User: The target is a RidA family protein from Actinomycetes.

Target sequence: MAIERIDTDPSRAGELPYAPVVKIDAPATMYFLGGATALPLYHNHPHVPEECVLPDDIVEQTHRVMRNIQQVLDHLGLTWRNVVKTTEYITDIRDADLMHATMDEYYQGWTPAATMVAVNNLSAPGARFELDAVAMGPQT

Starting minibinder: QYYPNYDYMFARRGDRVLEFLYDKDNGDAADSKFPKEDGDELDDEDFRYIRLLLRYAKRRKNKPIAKLIEKVLRRR

Folding the sequences together gives this model.
């Protein structure tokens, strides 16, 4: 299995906080991850108010989202380089730069193909960021 | 319309928003903007986020925005 970022203009790759294309070139197992917010990966349903108090701080919320996904990746025996496509949902576009700066700490030079959209609300009160991801691993 | 002739980055923390704007058409560096209601000063957490944003601006090779951020950091 080979996972490759492809740029239409490699000399300008550094301008993008995402990959224009991610290619997978071999048989692979595809993983569709559930969307992650800053709530704990497991929490009660129906929601218990004490579990749903989120910081009004995009940097901390982004760390929590990425750590939740990190737990899933660890369970699967994968790394962030196995994440090939994401959708980044935010509730205020002015949070985008700090969110991306924080995500970079986890990606460590990797950039999946990504879409970012701003939405009115997410799945929990006070959530500012939710990440939806697709990962690719060795065929099983 | 959202700043069509500017490069920009934001550092947002709750209701606090710092704007770093560069006017591409005139070649002017726009000054940073703070919500300075009632004479508020930047706190330690604002500076932590501003430094994070600076690293990000440098990674994206956005020199005009990086210079604006550095001006704010020098006020400390």
């Amino acid at each position: 299995m080979a996972i490759e970022r492809i740029d239409t203009d490699p000399s300008r790759a550094g301008e993008l906080p995402y990959a224009p294309v991610v290619k997978i070139d071999a048989p692979a197992t595809m993983y569709f991850l559930g969307g992650a917010t800053a709530l704990p990966l497991y929490h009660n349903h129906p929601h218990v108010p004490e579990e749903c108090v989120l910081p009004d701080d995009i940097v901390e919320q982004t760390h929590r989202v990425m750590r939740n996904i990190q737990q899933v990746l660890d369970h699967l025996g994968l790394t962030w380089r196995n994440v090939v496509k994401t959708t980044e949902y935010i509730t205020d576009i002015r949070d985008a730069d700090l969110m991306h700066a924080t995500m970079d700490e986890y990606y460590q030079g990797w950039t999946p193909a990504a879409t970012m959209v701003a939405v009115n609300n997410l799945s929990a009160p006070g959530a500012r960021f939710e990440l939806d991801a697709v990962a690719m691993g060795p065929q099983t | 319309q959202y700043y069509p002739n500017y490069d920009y980055m934001f550092a947002r923390r709750g209701d606090r928003v710092l704007e770093f704007l560069y006017d591409k058409d005139n070649g002017d560096a726009a000054d940073s903007k703070f919500p300075k209601e009632d004479g508020d000063e930047l706190d330690d957490e604002d500076f932590r986020y501003i430094r994070l944003l600076l690293r990000y601006a440098k990674r994206r090779k956005n020199k005009p925005i990086a210079k604006l951020i550095e001006k704010v950091l020098r006020r400390r």

The structures and binding effects discussed here, however plausible, are computed rather than measured.

The first mutant carries F10I, A30S and D38G. Binder F10, on the first strand, rests against target R94 and makes a backbone hydrogen bond to target D97, while A30 and D38 have no steady contact. What do these swaps do to predicted affinity?

Expert: They raise it, and this mutant becomes the parent. I10 keeps both contacts, and S30 and G38 stay off the interface. Binder A11 now meets target L98, while binder V17 leaves target R94. The strand may sit better, but no single swap can take the credit.

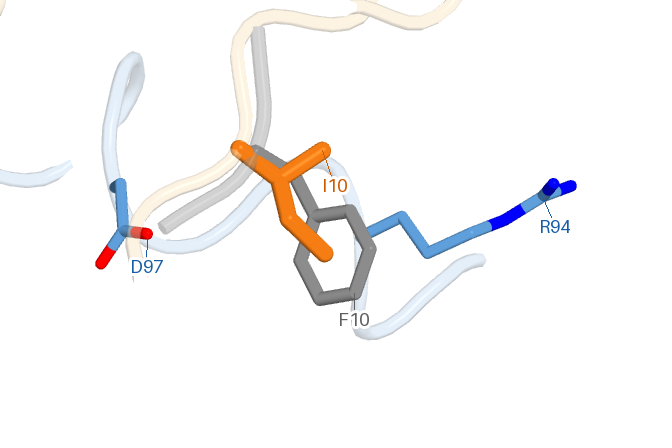
F10I beside target R94 and D97, with the old side chain gray, the new one orange and target residues blue. These views use one predicted model apiece and draw its polar contacts as dashes; a bond that most other predictions lack is treated as absent in the text.

User: Next are R12Q, Y49R and R59Q. Binder R12 forms salt bridges with target D92 and D95, close to the positive R94 and R128. On the binder's first helix, Y49 hydrogen-bonds to target D57 and touches V59 and L98, and R59 pairs with target D104. Do the swaps hurt predicted binding?

Expert: No, it is essentially unchanged, so the parent stays. Q12 hydrogen-bonds to both aspartates, R49 forms a salt bridge with D57, and Q59 only grazes the target. Binder I10 loses its backbone bond. Gains and losses may cancel, with glutamine at 12 giving up salt bridges but also escaping repulsion.

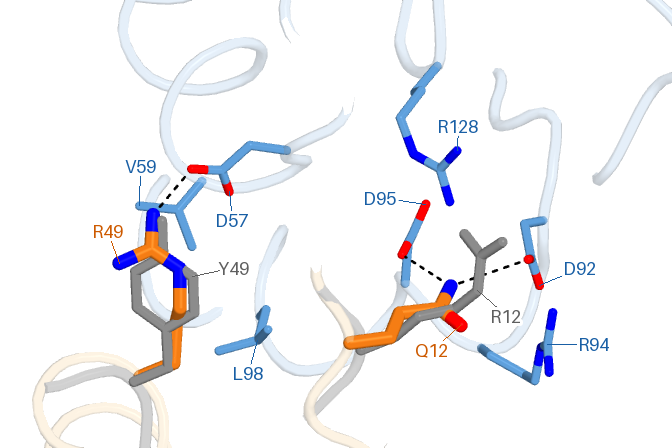
R12Q and Y49R with target D57, V59, D92, R94, D95, L98 and R128.

User: K36M and E45L replace binder residues with no steady target contact. Is predicted binding stronger or weaker?

Expert: Neither; it is about equal, and the parent is kept. M36 makes no lasting contact and L45 only brushes target D57, so the interface hardly changes.

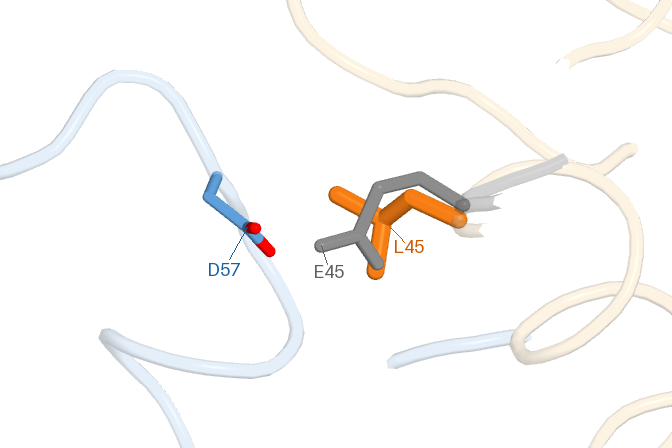
E45L near target D57.

User: Now take I10E and L53Y. Binder I10 contacts target R94 and D97, and binder L53 lies against target D97 and L98. Is this a worse binder than the parent in the predictions?

Expert: Yes, far worse, and it is dropped. No reliable pose emerges, so any reason is a guess. Glutamate could be repelled by D97, or tyrosine could be too bulky for the leucine's place.

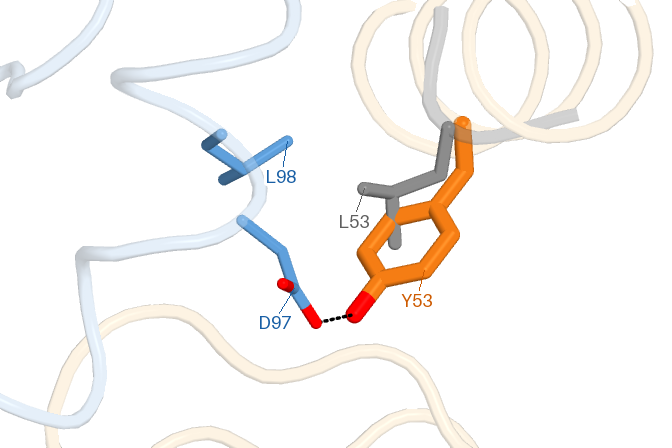
L53Y with target D97 and L98.

User: Binder Y49 touches target D57, V59 and L98, whereas binder K67 has no steady partner. Tell me plainly whether Y49K with K67E is predicted to help or harm binding.

Expert: It harms predicted binding greatly, so the parent stands. K49 forms a salt bridge with D57 and still reaches V59 and L98, but the pose shifts. Binder residues 9 to 11 lose contacts with target D97 and L98, and binder E45 comes near the like-charged D57. Arginine was tolerated at 49 in another combination, so positive charge there is an unlikely explanation by itself, and K67E may contribute.

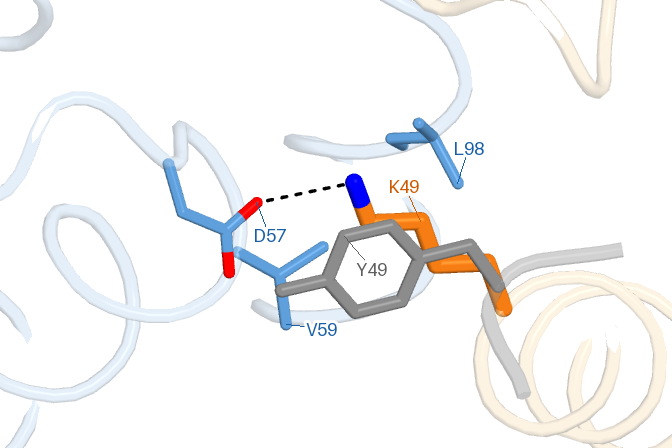
Y49K with target D57, V59 and L98.

User: What do R12F and L52K do to predicted affinity? Binder R12 bridges target D92 and D95, and binder L52 sits against target V59, L98 and A101.

Expert: They lower it sharply, and neither is kept. The mutant has no dependable pose. Phenylalanine cannot bond to the aspartates as arginine and glutamine do, and lysine brings a charge toward nonpolar residues, but this mutant cannot separate the two effects.

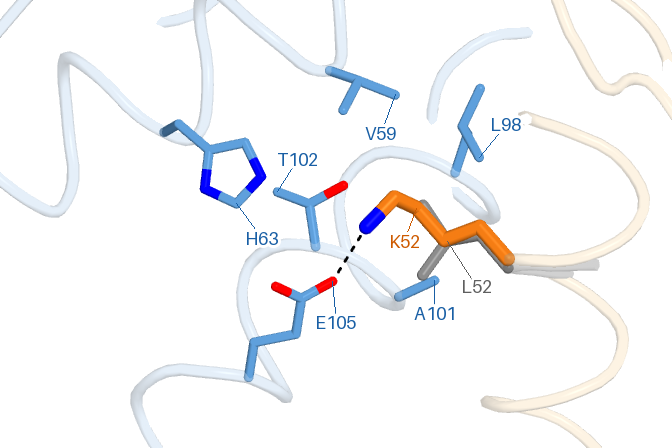
L52K among target V59, H63, L98, A101, T102 and E105.

User: Binder F47 is on the first helix, without a steady target contact. Does F47Y hurt predicted binding?

Expert: No, it is essentially unchanged, and the parent remains. Y47 also stays clear of the target, so its added hydroxyl presumably has nothing there to bond with.

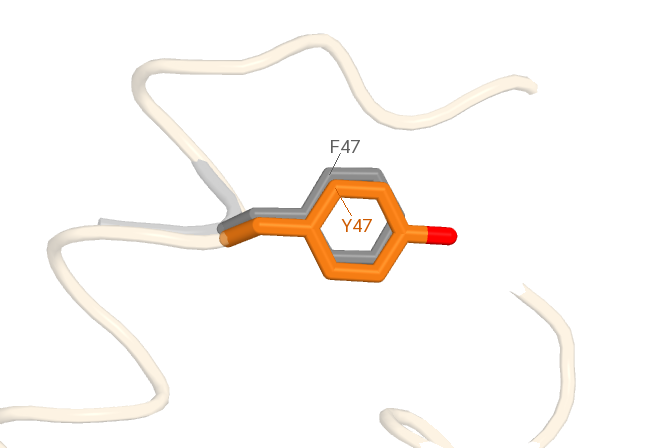
F47Y, with no target residue close enough to draw.

User: Consider Y8K, I10Y and R60I. Binder Y8 grazes target D97, I10 contacts target R94 and D97, and R60 touches target P17 and pairs with D104. Is binding predicted to be stronger or weaker?

Expert: Neither, so the parent carries on. K8 still grazes D97, and Y10 preserves both contacts. I60 loses the salt bridge and only skims the target's loop around P17. Meanwhile, binder Y56 trades target D104 for P17, and binder G14 gains a backbone hydrogen bond to target D56. Such gains may offset the lost bridge.

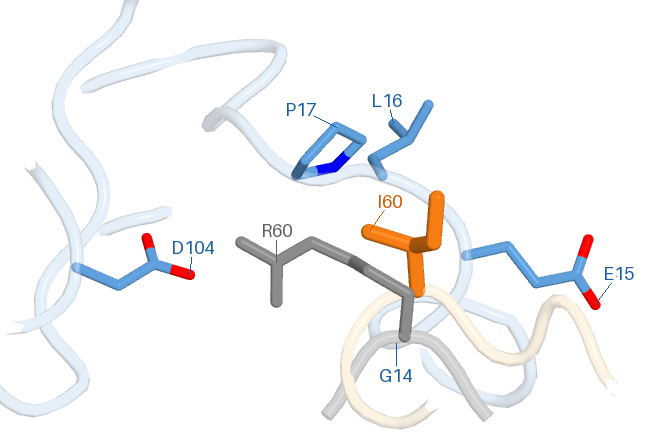
R60I with target G14, E15, L16, P17 and D104.

User: Now E45L comes alone, replacing a binder glutamate that has no steady contact. Is the mutant predicted to be a worse binder than the parent?

Expert: No, it is predicted to bind better and becomes the new parent. L45 only brushes target D57, so the benefit probably comes from removing a negative charge near that aspartate. The contacts do not explain why the same swap gave no gain alongside K36M.

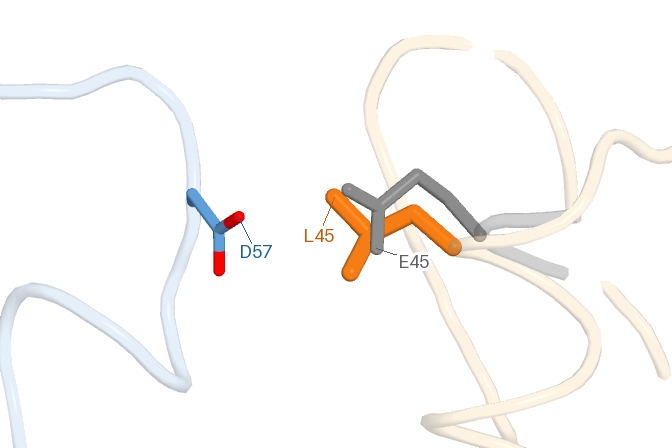
E45L on the binder's first helix, beside target D57.

User: Binder I10 contacts target R94 and D97, and binder L45 lightly touches target D57. Do I10V and L45E help or harm predicted binding?

Expert: They harm it badly, and both are discarded. V10 retains the contacts of I10, and E45 has no steady partner. Restoring the negative charge plausibly undoes the previous gain, and the smaller valine may cover R94 less well, though the contacts hardly account for so large a drop.

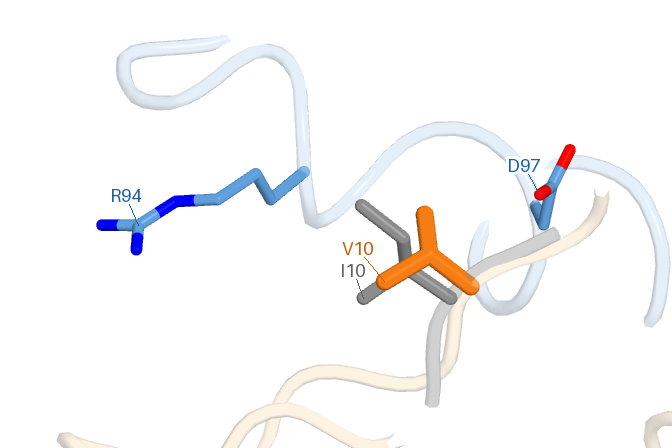
I10V with target R94 and D97.

User: Binder A11 just reaches target L98, and binder L52 rests on target V59 and A101. What do A11F and L52K do to predicted affinity?

Expert: They raise it, making this mutant the parent. F11 lies against L98, while K52 keeps V59 and A101 and adds a salt bridge to target E105. Binder Y56 loses touch with target D97. The ring likely buries more of L98, and lysine's carbon chain can stand in for leucine while its tip reaches the acid. Either swap could drive the gain, and the earlier loss with R12F and L52K now points more toward R12F.

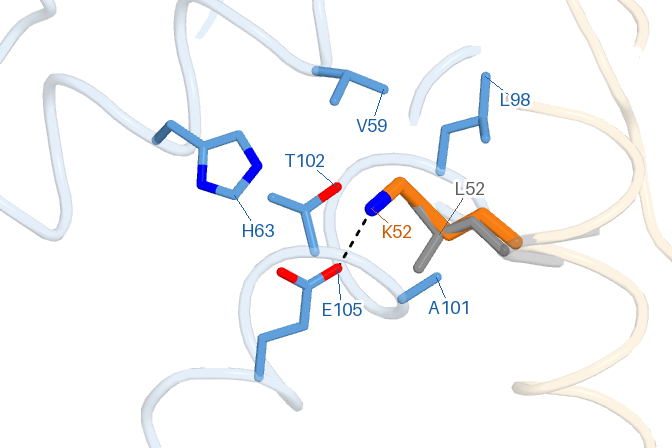
L52K with target V59, H63, L98, A101, T102 and E105.

User: K24R, I69M and R75Q change a loop and the second helix of the binder, at positions with no steady target contact. Do they hurt predicted binding?

Expert: Yes, severely, so the parent is retained. The new residues also stay off the target, yet the first strand's contacts rearrange. Binder I10 loses target R94 and its backbone bond to D97, binder M9 moves from D97 to R94, and binder Y8 hydrogen-bonds to D97. An indirect effect through the binder's fold is possible, but the cause is unclear.

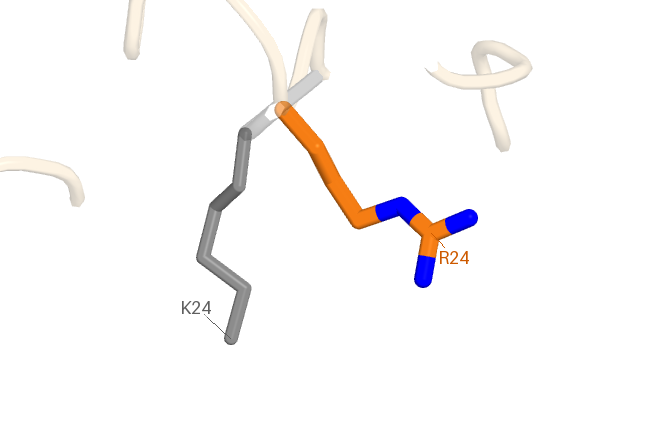
K24R, with the old binder laid onto the new pose and no target residue near enough to draw.

User: Binder F11 covers target L98, R12 pairs with target D92 and D95, and R59 pairs with target D104. With F11K, R12H and R59K, is predicted binding stronger or weaker?

Expert: Much weaker, with no trustworthy pose, and the swaps are dropped. Lysine at 11 would replace a nonpolar ring with a charge beside L98, and the short, mostly neutral histidine may not span both aspartates. R59K preserves the charge and looks milder, though its effect is not isolated.

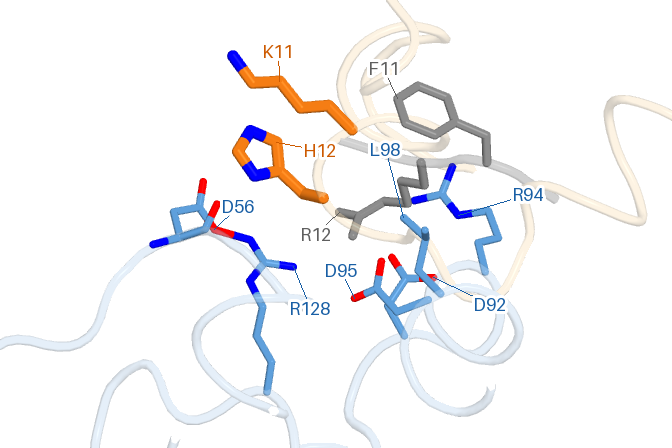
R12H and F11K laid onto the parent's pose, with target D56, D92, R94, D95, L98 and R128.

User: Binder P35 sits in a loop, with no steady target contact. Is the binder predicted to be worse after P35F?

Expert: Yes, it is predicted to bind far worse, so proline stays. F35 has no steady contact either, and binder Y56 regains target D97, which does not explain the loss. Proline restricts the backbone and may hold this loop in a shape the fold needs.

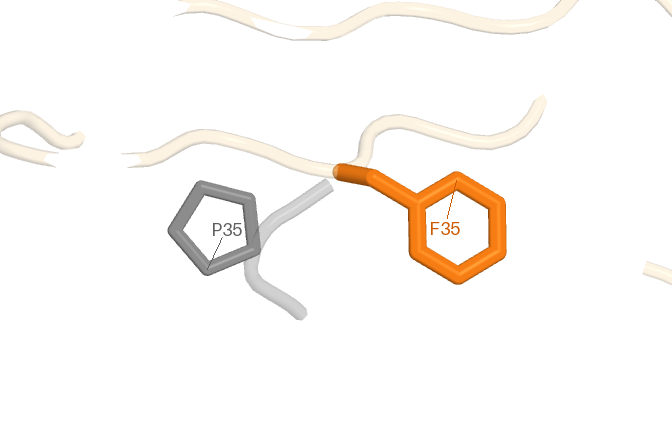
P35F, with no target residue within drawing range.

User: Binder I10 contacts target R94 and D97, Y49 contacts target D57, V59 and L98, and Y56 lies over target H100, A101 and D104. Do I10N, Y49L and Y56M help or harm predicted binding?

Expert: They harm it greatly, and the parent holds. No credible pose is found. Position 10 becomes small and polar, position 49 loses the hydroxyl that can bond to D57, and position 56 loses a broad ring. Any of these could be responsible.

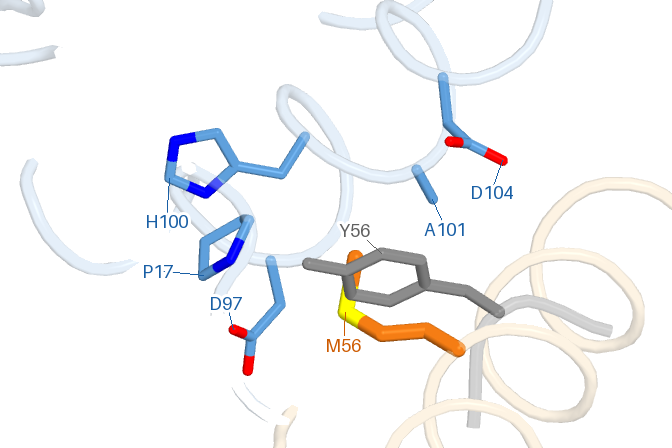
Y56M with target P17, D97, H100, A101 and D104.

User: What do I10S, R12F and L45K do to predicted affinity? Binder I10 contacts target R94 and D97, R12 bridges target D92 and D95, and L45 grazes target D57.

Expert: They lower it sharply, so the parent is unchanged. The pose shifts, S10 has no steady contact, F12 keeps only R94, and K45 merely brushes D57. Binder M9 and F11 also lose target D97 and L98. The swaps at 10 and 12 probably loosen the strand together.

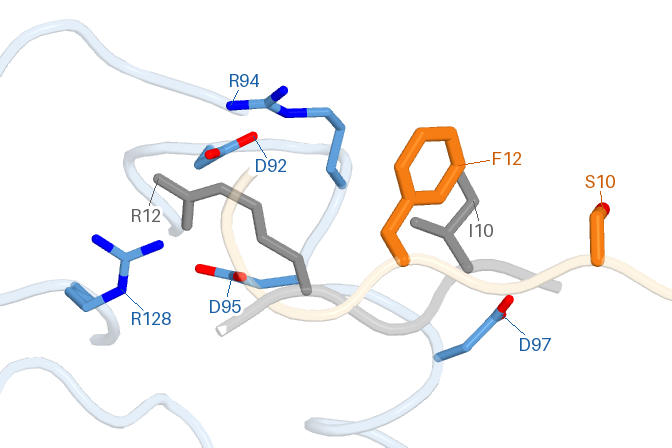
R12F and I10S with target D92, R94, D95, D97 and R128.

User: Which design is best overall?

Expert: The one carrying F10I, A11F, A30S, D38G, E45L and L52K. It is predicted to bind far better than the start, with a confidently modelled interface.

Final sequence: QYYPNYDYMIFRRGDRVLEFLYDKDNGDASDSKFPKEGGDELDDLDFRYIRKLLRYAKRRKNKPIAKLIEKVLRRR

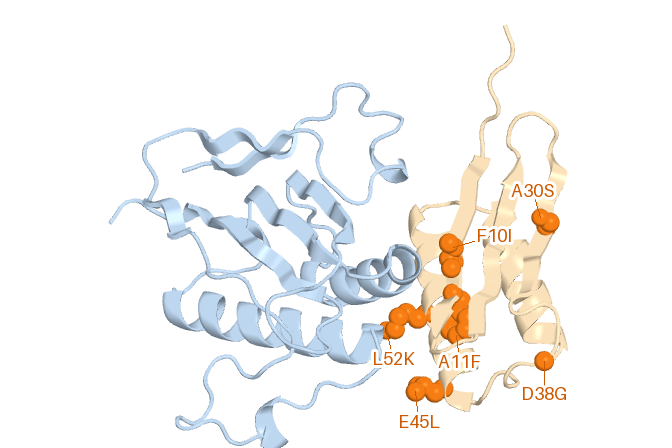
The final complex, with the target pale blue, the binder pale orange and side chains that differ from the start as orange spheres.

User: What does this target want from a binder?

Expert: The predictions favor a strand and a helix that together cover its acid-rich surface and the nonpolar patch of V59, L98 and A101.

On the binder's strand, M9 rests on target D97. Position 10 suits a large, mostly nonpolar residue against target R94, with its backbone bonded to D97. Isoleucine, phenylalanine and tyrosine all serve, whereas valine, serine, asparagine and glutamate appear only in much poorer mutants, always with other swaps. The best design has phenylalanine at 11, over target L98. Position 12 favors a long hydrogen-bond donor for target D92 and D95, either arginine or perhaps glutamine.

On the binder's helix, the predictions favor leucine over glutamate at 45, near target D57. Y49 combines a hydrogen bond to D57 with nonpolar contact, K52 reaches across the patch to target E105, and L53 and Y56 cover the target's helix from D97 to D104. R59 and R60 pair with target D104, though each can be lost in some combinations.

The predictions argue against acid near target D57, phenylalanine or histidine at binder position 12, and changes that pull the strand off the target. Positions away from the interface also need care, since replacing binder P35 with phenylalanine is enough to weaken predicted binding greatly.